Mutating a minibinder against a viral internal virion protein

The target is a viral internal virion protein: MIWMLAATAALGAIKTGIENKEKAKQIKAQNKVNAAADLQTTANNAQNIGALLVQGGQLRVNAAKQYNEAEREAFQAKGTSLANAAAAQIKGASVDATLNDIDRELSEAETSVTQNFEVGQYNLTQQVAMYTQNAKNSLRGSINPNTGQQSPLVNGLMAAGSAYISNAFRFGSTASSAPTTGT

The starting binder is: SAEELRRRLEELIDQIPQSEEFREGRRAVRAAVAAAGDDTEALERIYRELRAMLRRYNRRTGGIA

Predicted complex (target, then binder):
Amino acid sequence: MIWMLAATAALGAIKTGIENKEKAKQIKAQNKVNAAADLQTTANNAQNIGALLVQGGQLRVNAAKQYNEAEREAFQAKGTSLANAAAAQIKGASVDATLNDIDRELSEAETSVTQNFEVGQYNLTQQVAMYTQNAKNSLRGSINPNTGQQSPLVNGLMAAGSAYISNAFRFGSTASSAPTTGT
Amino acid sequence: SAEELRRRLEELIDQIPQSEEFREGRRAVRAAVAAAGDDTEALERIYRELRAMLRRYNRRTGGIA
């Protein structure tokens, strides 16, 4: 998923760069001074979005690890309870109650992991939206009013931010590169 | 039949992740099967719970295995 977001940003920037070359021939020299300052601001926004993508990936890895730990512990607890019940020849409702308590504790633990993940992803999507808006504001400063051309880097950032926000809450699916566009 | 249930249980136990972190769980399930002996009701309970846990695990980990 992080790979796909980076690839989306790169493809967006390449496409915009080609289109702008065709339009920008006559205006290129006029915008060089303003473009340097806008590029630095845009580069800073790109670094911030990149760091947020890494943090989003870490949230997913940590959530997956916490799910695995909870599942492992429930698996062991159930195995032990079944072994003890069989050894003592205990049957019926008391065994089922113990097993159901373990399932309830597992479900509560997994719900807690999901809630923490969603809060963290929501916070990251808000920060991505902020830096995407800053890039959009920089686009206004770097767009030539006469031609309407957009910076390839800003278009790449907007694509990356949009792709991240669209995919932020996808978790636990068999995301075999679940592209934002075509799974 | 207890022999058939044990055979099916061994097939399910082989589906438990083989990583070290699941080692104690695999041991616990094998101990449960051993303690059940020929008690088909206990073996059926173990089978039902193991199958449910494996289905839950596979659904949540989405092919991490």
């Amino acid at each position: 998923m992080i790979w796909m977001l980076a690839a989306t940003a790169a493809l967006g920037a390449i496409k915009t760069g080609i289109e702008n070359k065709e339009k920008a021939k006559q205006i290129k020299a006029q915008n060089k001074v303003n473009a340097a300052a806008d590029l630095q601001t845009t580069a800073n926004n790109a670094q911030n979005i990149g760091a947020l993508l890494v943090q989003g990936g870490q949230l997913r890895v940590n959530a997956a690890k916490q799910y695995n730990e909870a599942e492992r512990e429930a698996f062991q607890a159930k195995g032990t309870s079944l072994a003890n019940a069989a050894a003592a020849q205990i049957k019926g409702a008391s065994v089922d109650a113990t097993l159901n308590d373990i399932d309830r504790e597992l479900s509560e633990a997994e719900t807690s992991v999901t809630q923490n993940f969603e809060v963290g992803q929501y916070n990251l999507t808000q920060q991505v939206a902020m830096y995407t808006q800053n890039a959009k504001n920089s686009l206004r400063g770097s767009i030539n009013p006469n031609t309407g051309q957009q910076s390839p880097l800003v278009n790449g950032l907007m694509a990356a931010g949009s792709a991240y926000i669209s995919n932020a809450f996808r978790f636990g699916s068999t995301a075999s590169s679940a592209p934002t566009t075509g799974t | 039949s207890a022999e058939e249930l044990r055979r099916r249980l061994e097939e399910l136990i082989d589906q438990i992740p083989q990583s070290e972190e699941f080692r104690e769980g695999r041991r616990a399930v094998r101990a449960a099967v051993a303690a059940a002996g020929d008690d088909t009701e206990a073996l059926e309970r173990i089978y039902r719970e193991l199958r449910a846990m494996l289905r839950r695990y596979n659904r949540r980990t989405g092919g991490i295995a």

All structures and binding outcomes here are computed predictions, and none has been tested by experiment.

What does Arg26Gly + Ile46Pro + Arg60His do to the starting binder? Its Arg26 grazes target Phe75, Ile46 rests against target Leu82, and Arg60 lies along target Tyr67 and forms a salt bridge with Glu71. The candidate is predicted to bind more weakly and has no reliable placement on the target. Glycine and proline both tend to destabilize helices, and histidine lacks arginine's reach, so any of the mutations could be responsible.

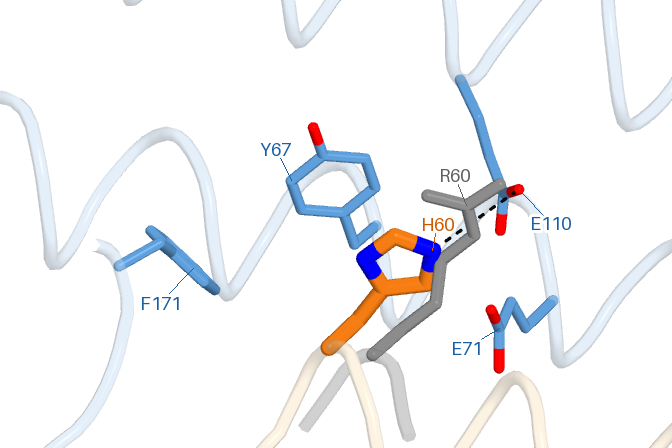
Arg60His near target Tyr67, Glu71 and Glu110, with the old side chain gray, the new one orange and target residues blue. Only one of the repeated predictions is pictured each time, with dashes for its possible hydrogen bonds; the text follows the consensus of the predictions, so the two can differ.

Ala32, in the binder's second helix, nestles against target Leu82 and Ala83. How does Ala32Thr compare with the starting design? It is a poorer predicted binder, with an uncertain position on the target. Threonine branches close to the backbone and may crowd a spot that fits a methyl group.

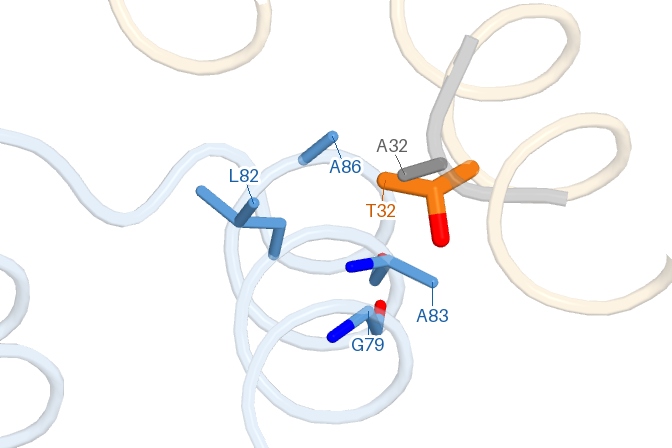
Ala32Thr, laid onto the earlier pose, beside target Leu82 and Ala83.

In the binder's third helix, Glu49 pairs with target Lys78, touches Leu82 and Leu99, and sits near the like charge of Asp103. What follows from Glu49Asp? Predicted binding is weaker, and no dependable complex emerges. Aspartate keeps the negative charge but may be too short to hold Lys78 and cover the leucines.

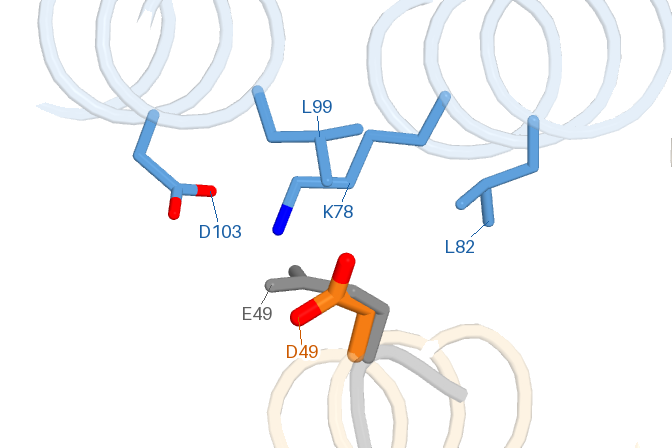
Glu49Asp, laid onto the earlier pose, among target Lys78, Leu82, Leu99 and Asp103.

How does Ala32Glu fare, where alanine meets target Leu82 and Ala83? This candidate is predicted to bind more weakly than the starting design, and its placement is unresolved. A long, charged side chain probably suits this close, nonpolar contact poorly.

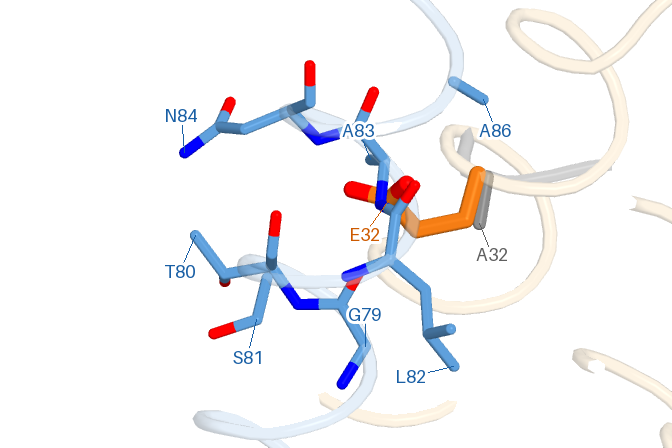
Ala32Glu, laid onto the earlier pose, near target Gly79, Leu82 and Ala83.

Binder Leu50, in the third helix, leans on target Phe75. What is the effect of Leu50Ile? The candidate is predicted to bind much more tightly and becomes the best design so far. Ile50 still touches Phe75, while binder Glu49 loses contact with target Leu82. These contacts do not explain so large a gain, though the different branching may help the helices settle together.

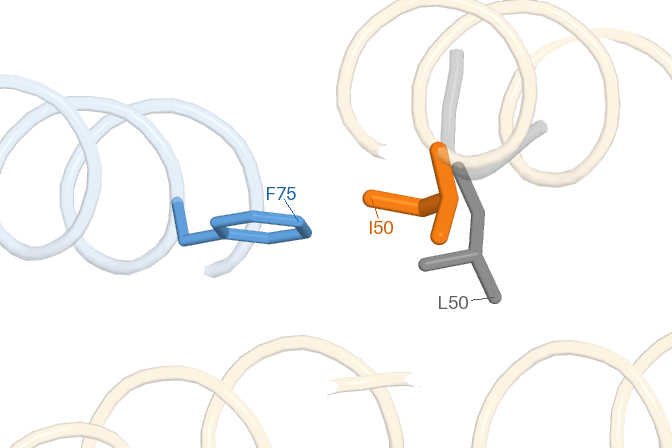
Leu50Ile beside target Phe75.

With Ile50 in place, what comes of Ala28Leu + Ala36Phe + Arg45Ser? Binder Ala28 faces target Gly79, Ala36 skims target Ala86, and Arg45 stretches over target Leu82, Val95 and Leu99 and pairs with Asp96. The result is a far poorer predicted binder that cannot be placed reliably. Larger residues may hold the helices apart, and serine can supply neither arginine's charge nor its long hydrocarbon stem, but these effects cannot be separated.

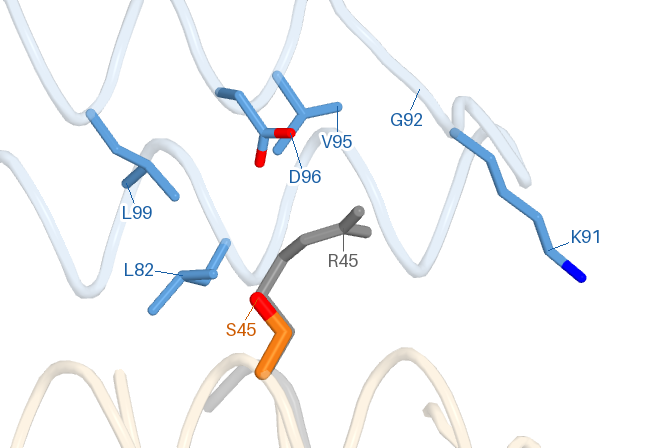
Arg45Ser, laid onto the earlier pose, near target Leu82, Val95, Asp96 and Leu99.

Ala35, in the binder's second helix, lies against target Ala86 and Ala87. What happens with Ala35Trp? Predicted binding is much weaker than for the best design so far, and no clear arrangement is found. Alanines facing alanines let helices approach closely, probably leaving no room for an indole ring.

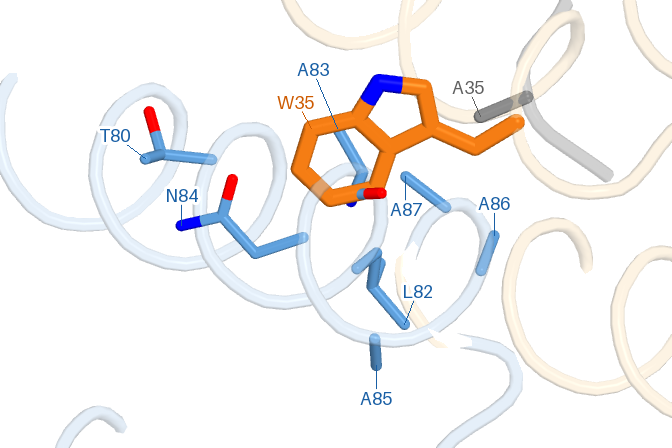
Ala35Trp, laid onto the earlier pose, near target Ala83, Ala86 and Ala87.

Binder Arg56 lies against target Leu106, hydrogen-bonds to Ser107 and forms a salt bridge with Glu110. Where does Arg56Glu leave the design? It is predicted to bind far more weakly, with no trustworthy placement. Reversing the charge would turn attraction to Glu110 into repulsion, and target Asp103 adds more negative charge nearby.

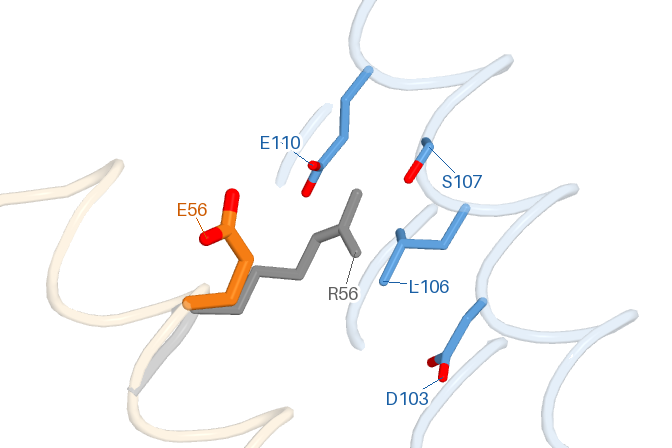
Arg56Glu, laid onto the earlier pose, near target Asp103, Leu106, Ser107 and Glu110.

How does Glu24Met + Ala32Ser + Arg60His perform? Binder Glu24 hydrogen-bonds to target Gln76, Ala32 meets target Leu82 and Ala83, and Arg60 engages target Tyr67, Asn68 and Glu71. This is a much poorer predicted binder, whose contacts remain uncertain. Methionine would forgo the hydrogen bond, serine brings a hydroxyl to a nonpolar spot, and histidine is unlikely to keep the salt bridge to Glu71. No single mutation can be blamed.

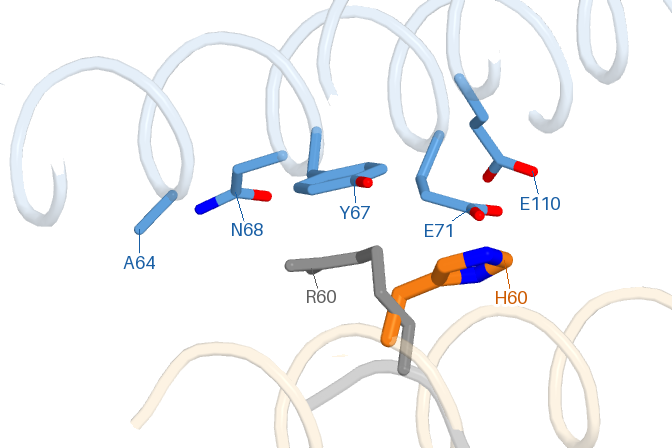
Arg60His near target Tyr67, Asn68 and Glu71.

Glu21, in the binder's second helix, rests against target Arg72. What does the charge reversal Glu21Lys do? The candidate is predicted to bind about as tightly as the best design so far, which stays unchanged. Lys21 forms a salt bridge with target Glu69 instead. With both charges available nearby, this position apparently can trade one partner for another.

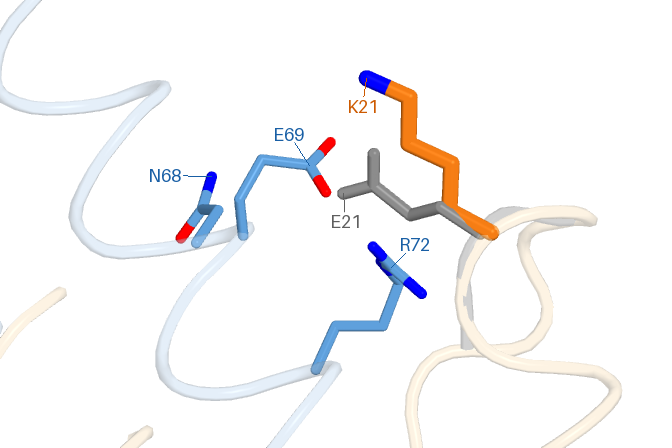
Glu21Lys near target Asn68, Glu69 and Arg72.

Binder Met53, in the third helix, fits among target Ala74, Phe75 and Lys78. How does Met53Leu compare? It is a better predicted binder and is carried forward along with Ile50. Leu53 touches the same target residues, so the contacts alone do not account for the gain. Leucine favors helices and is less flexible than methionine, and may fill this nonpolar site with less loss of freedom.

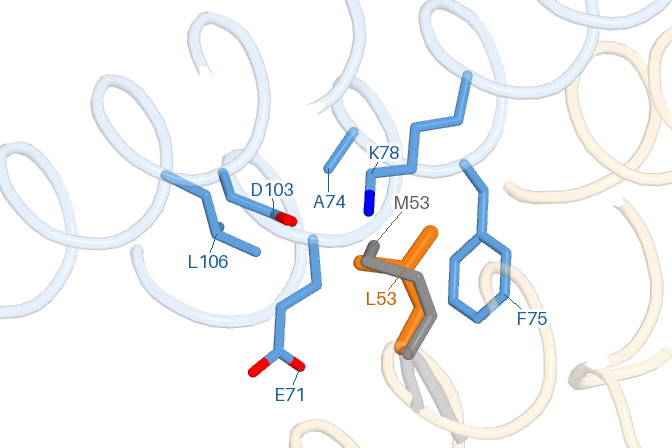
Met53Leu among target Ala74, Phe75 and Lys78.

What does Ile16Met + Ala42Asp + Glu49His bring? Ile16, in a binder loop, touches target Phe75, and Ala42, in the third helix, has no lasting target contact. Glu49 pairs with target Lys78 and touches Leu99, close to the like-charged Asp103. The candidate is predicted to bind more tightly, and all of these mutations join the best design so far.

Met16 stays on Phe75, Asp42 touches target Ala86 and forms a salt bridge with Lys91, and His49 hydrogen-bonds to target Lys78 and Asp96 while still touching Leu99. Elsewhere, binder Glu41 reaches Lys91, Arg48 pairs with Asp96, and Ile50 meets Leu82. The added charge pairs and relief of repulsion near Asp103 plausibly help, though no mutation can take the credit alone.

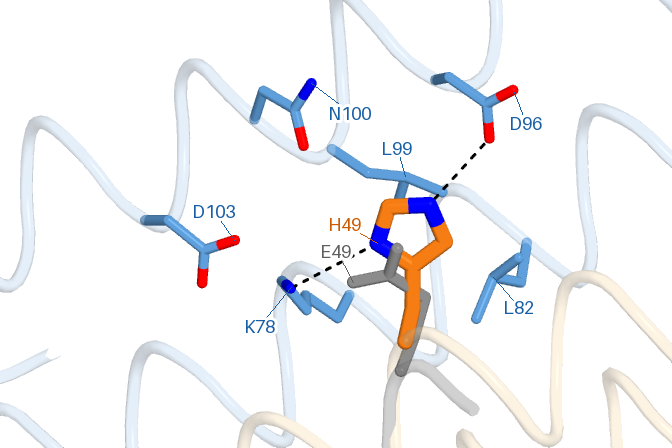
Glu49His among target Lys78, Asp96, Leu99 and Asp103.

Binder Met16 touches target Phe75, Arg56 engages target Leu106, Ser107 and Glu110, and Arg59 has no persistent partner. What is the outcome of Met16Ile + Arg56Ser + Arg59His? Predicted binding is weaker than for the best design so far. Ile16 keeps Phe75, Ser56 hydrogen-bonds to target Glu71, and His59 brushes target Ala175. Binder Arg60 picks up Glu110 but loses its hydrogen bond to Asn68, and Tyr57 leaves Phe75. Losing Arg56 is a plausible cause, consistent with Arg56Glu, but is not isolated here.

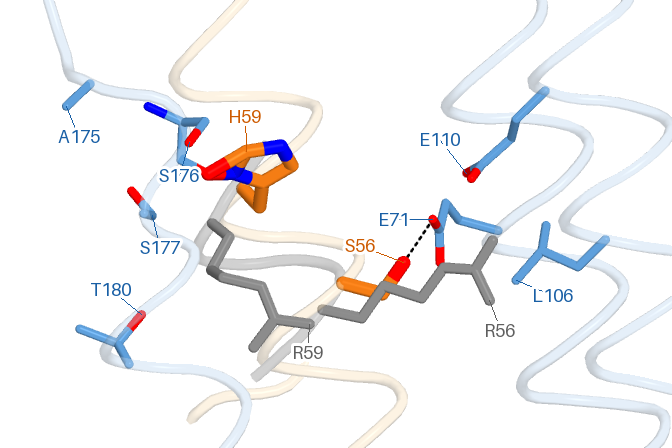
Arg56Ser and Arg59His near target Glu71, Leu106, Glu110 and Ala175.

Binder Leu53 sits against target Ala74, Phe75 and Lys78. How does Leu53Tyr fare? It is a poorer predicted binder. Tyr53 touches Phe75 and hydrogen-bonds to the side chain and backbone of target Glu71, but gives up Ala74 and Lys78. Binder Arg26 and Val29 gain contact with Phe75 while Leu54 and Tyr57 lose it, and His49 loses its hydrogen bond to Lys78. The larger ring seems to disturb the fit more than its new bonds repay.

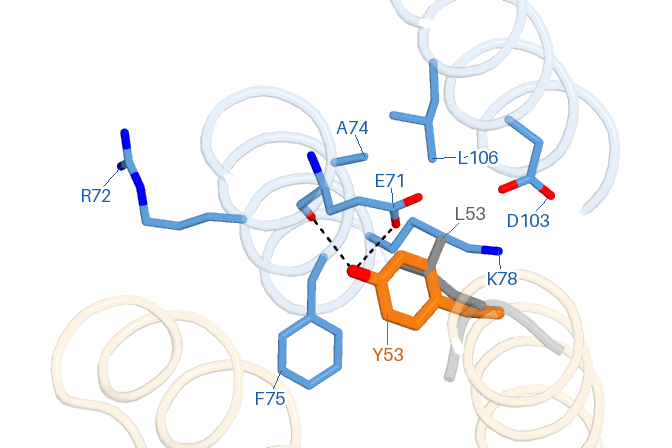
Leu53Tyr near target Glu71, Ala74, Phe75 and Lys78.

What about Gly25Leu + Ala28Asp + Arg45Ser? In the binder's second helix, Gly25 lightly touches target Phe75 and Gln76 and Ala28 faces target Gly79, while Arg45 in the third spans target Leu82, Val95, Asp96 and Leu99. The candidate is predicted to bind much more weakly and finds no convincing position. Crowding at 25, a poorly exposed charge at 28 and removal of the arginine could each contribute.

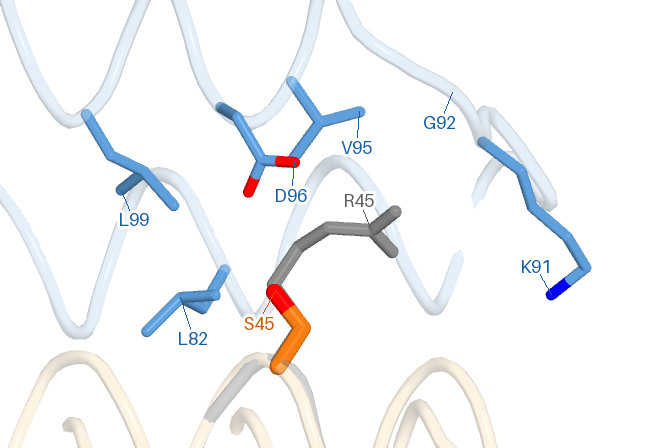
Arg45Ser, laid onto the earlier pose, beside target Leu82, Val95, Asp96 and Leu99.

What does Gly25Trp do by itself, where glycine just reaches target Phe75 and Gln76? It gives a far poorer predicted binder, with no reliable complex. Glycine's slight contact need not mean spare room, since the target may pass too close to admit a large side chain.

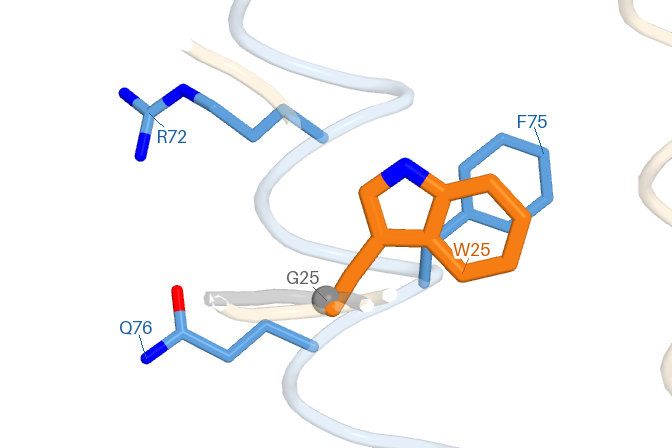
Gly25Trp near target Arg72, Phe75 and Gln76.

Binder Glu24 touches target Gln76, Asp39 in a loop pairs with target Lys91, and Arg45 covers target Leu82, Val95 and Leu99 while pairing with Asp96. How does Glu24Thr + Asp39Met + Arg45Glu turn out? Predicted binding is much weaker. Thr24 keeps Gln76, but Met39 only grazes target Ala86 and Gln89, and Glu45 retains just Leu82 while facing the like charge of Asp96. Binder Glu41 gains a salt bridge to Lys91, whereas Glu21 leaves Arg72 and Asp42 leaves Ala86. The lost charge pairs and new repulsion probably matter, in unknown shares.

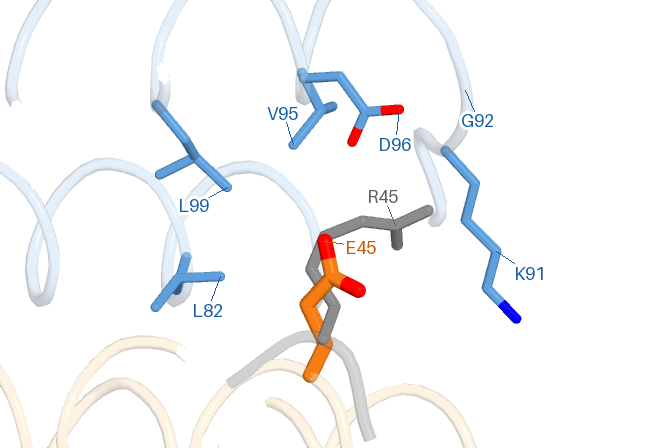
Arg45Glu near target Leu82, Val95, Asp96 and Leu99.

Binder Ala32 still meets target Leu82 and Ala83. What is the effect of the nonpolar Ala32Val? The candidate is predicted to bind far more weakly, and its placement is uncertain. Since valine, threonine and glutamate each lower predicted binding, limited space is a likelier shared explanation than polarity.

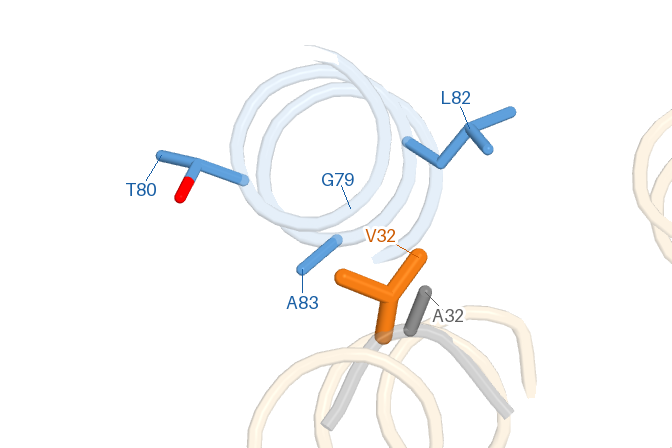
Ala32Val, laid onto the earlier pose, near target Gly79, Leu82 and Ala83.

The best design overall carries Ile16Met + Ala42Asp + Glu49His + Leu50Ile + Met53Leu. It is predicted to bind much more tightly than the starting design, with a confidently modelled interface.

Its sequence is: SAEELRRRLEELIDQMPQSEEFREGRRAVRAAVAAAGDDTEDLERIYRHIRALLRRYNRRTGGIA

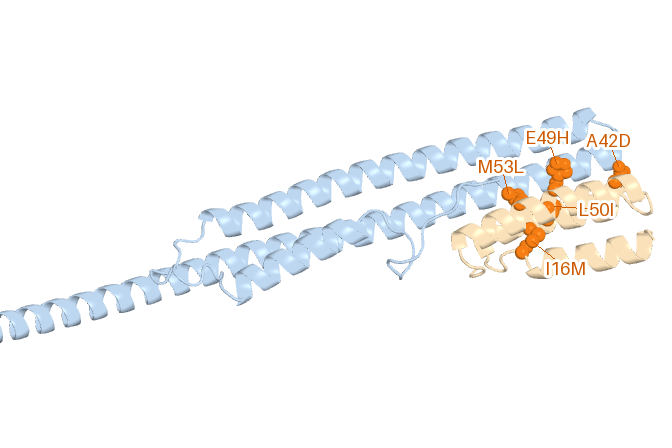
The final complex, with the target pale blue, the binder pale orange and side chains that differ from the start as orange spheres.

For this target, the predictions favor a nonpolar core around its Phe75 and Leu82, supplied by binder Met16, Phe22, Ile46, Ile50, Leu53, Leu54 and Tyr57. Shape matters here: isoleucine is strongly preferred to leucine at 50, and leucine to methionine or tyrosine at 53. Along the target stretch from Gln76 to Ala87, they favor small binder residues, namely Gly25, Ala32, Ala35 and, on evidence from combined mutations only, Ala28.

Around that core, the predictions favor complementary charges. Binder Arg45 and Arg48 meet target Asp96, Arg56 meets Glu110, Arg60 meets Glu71, and Asp39 and Asp42 meet Lys91, with Arg56 the clearest case because it is mutated alone. Position 49 appears suited to a hydrogen-bonding histidine between target Lys78 and Asp96, while position 21 accepts either charge. The changes to avoid are added bulk on the close-fitting face of the second helix, acidic or short replacements for the interface arginines, aspartate at 49, and probably helix-breaking residues within the binding helices.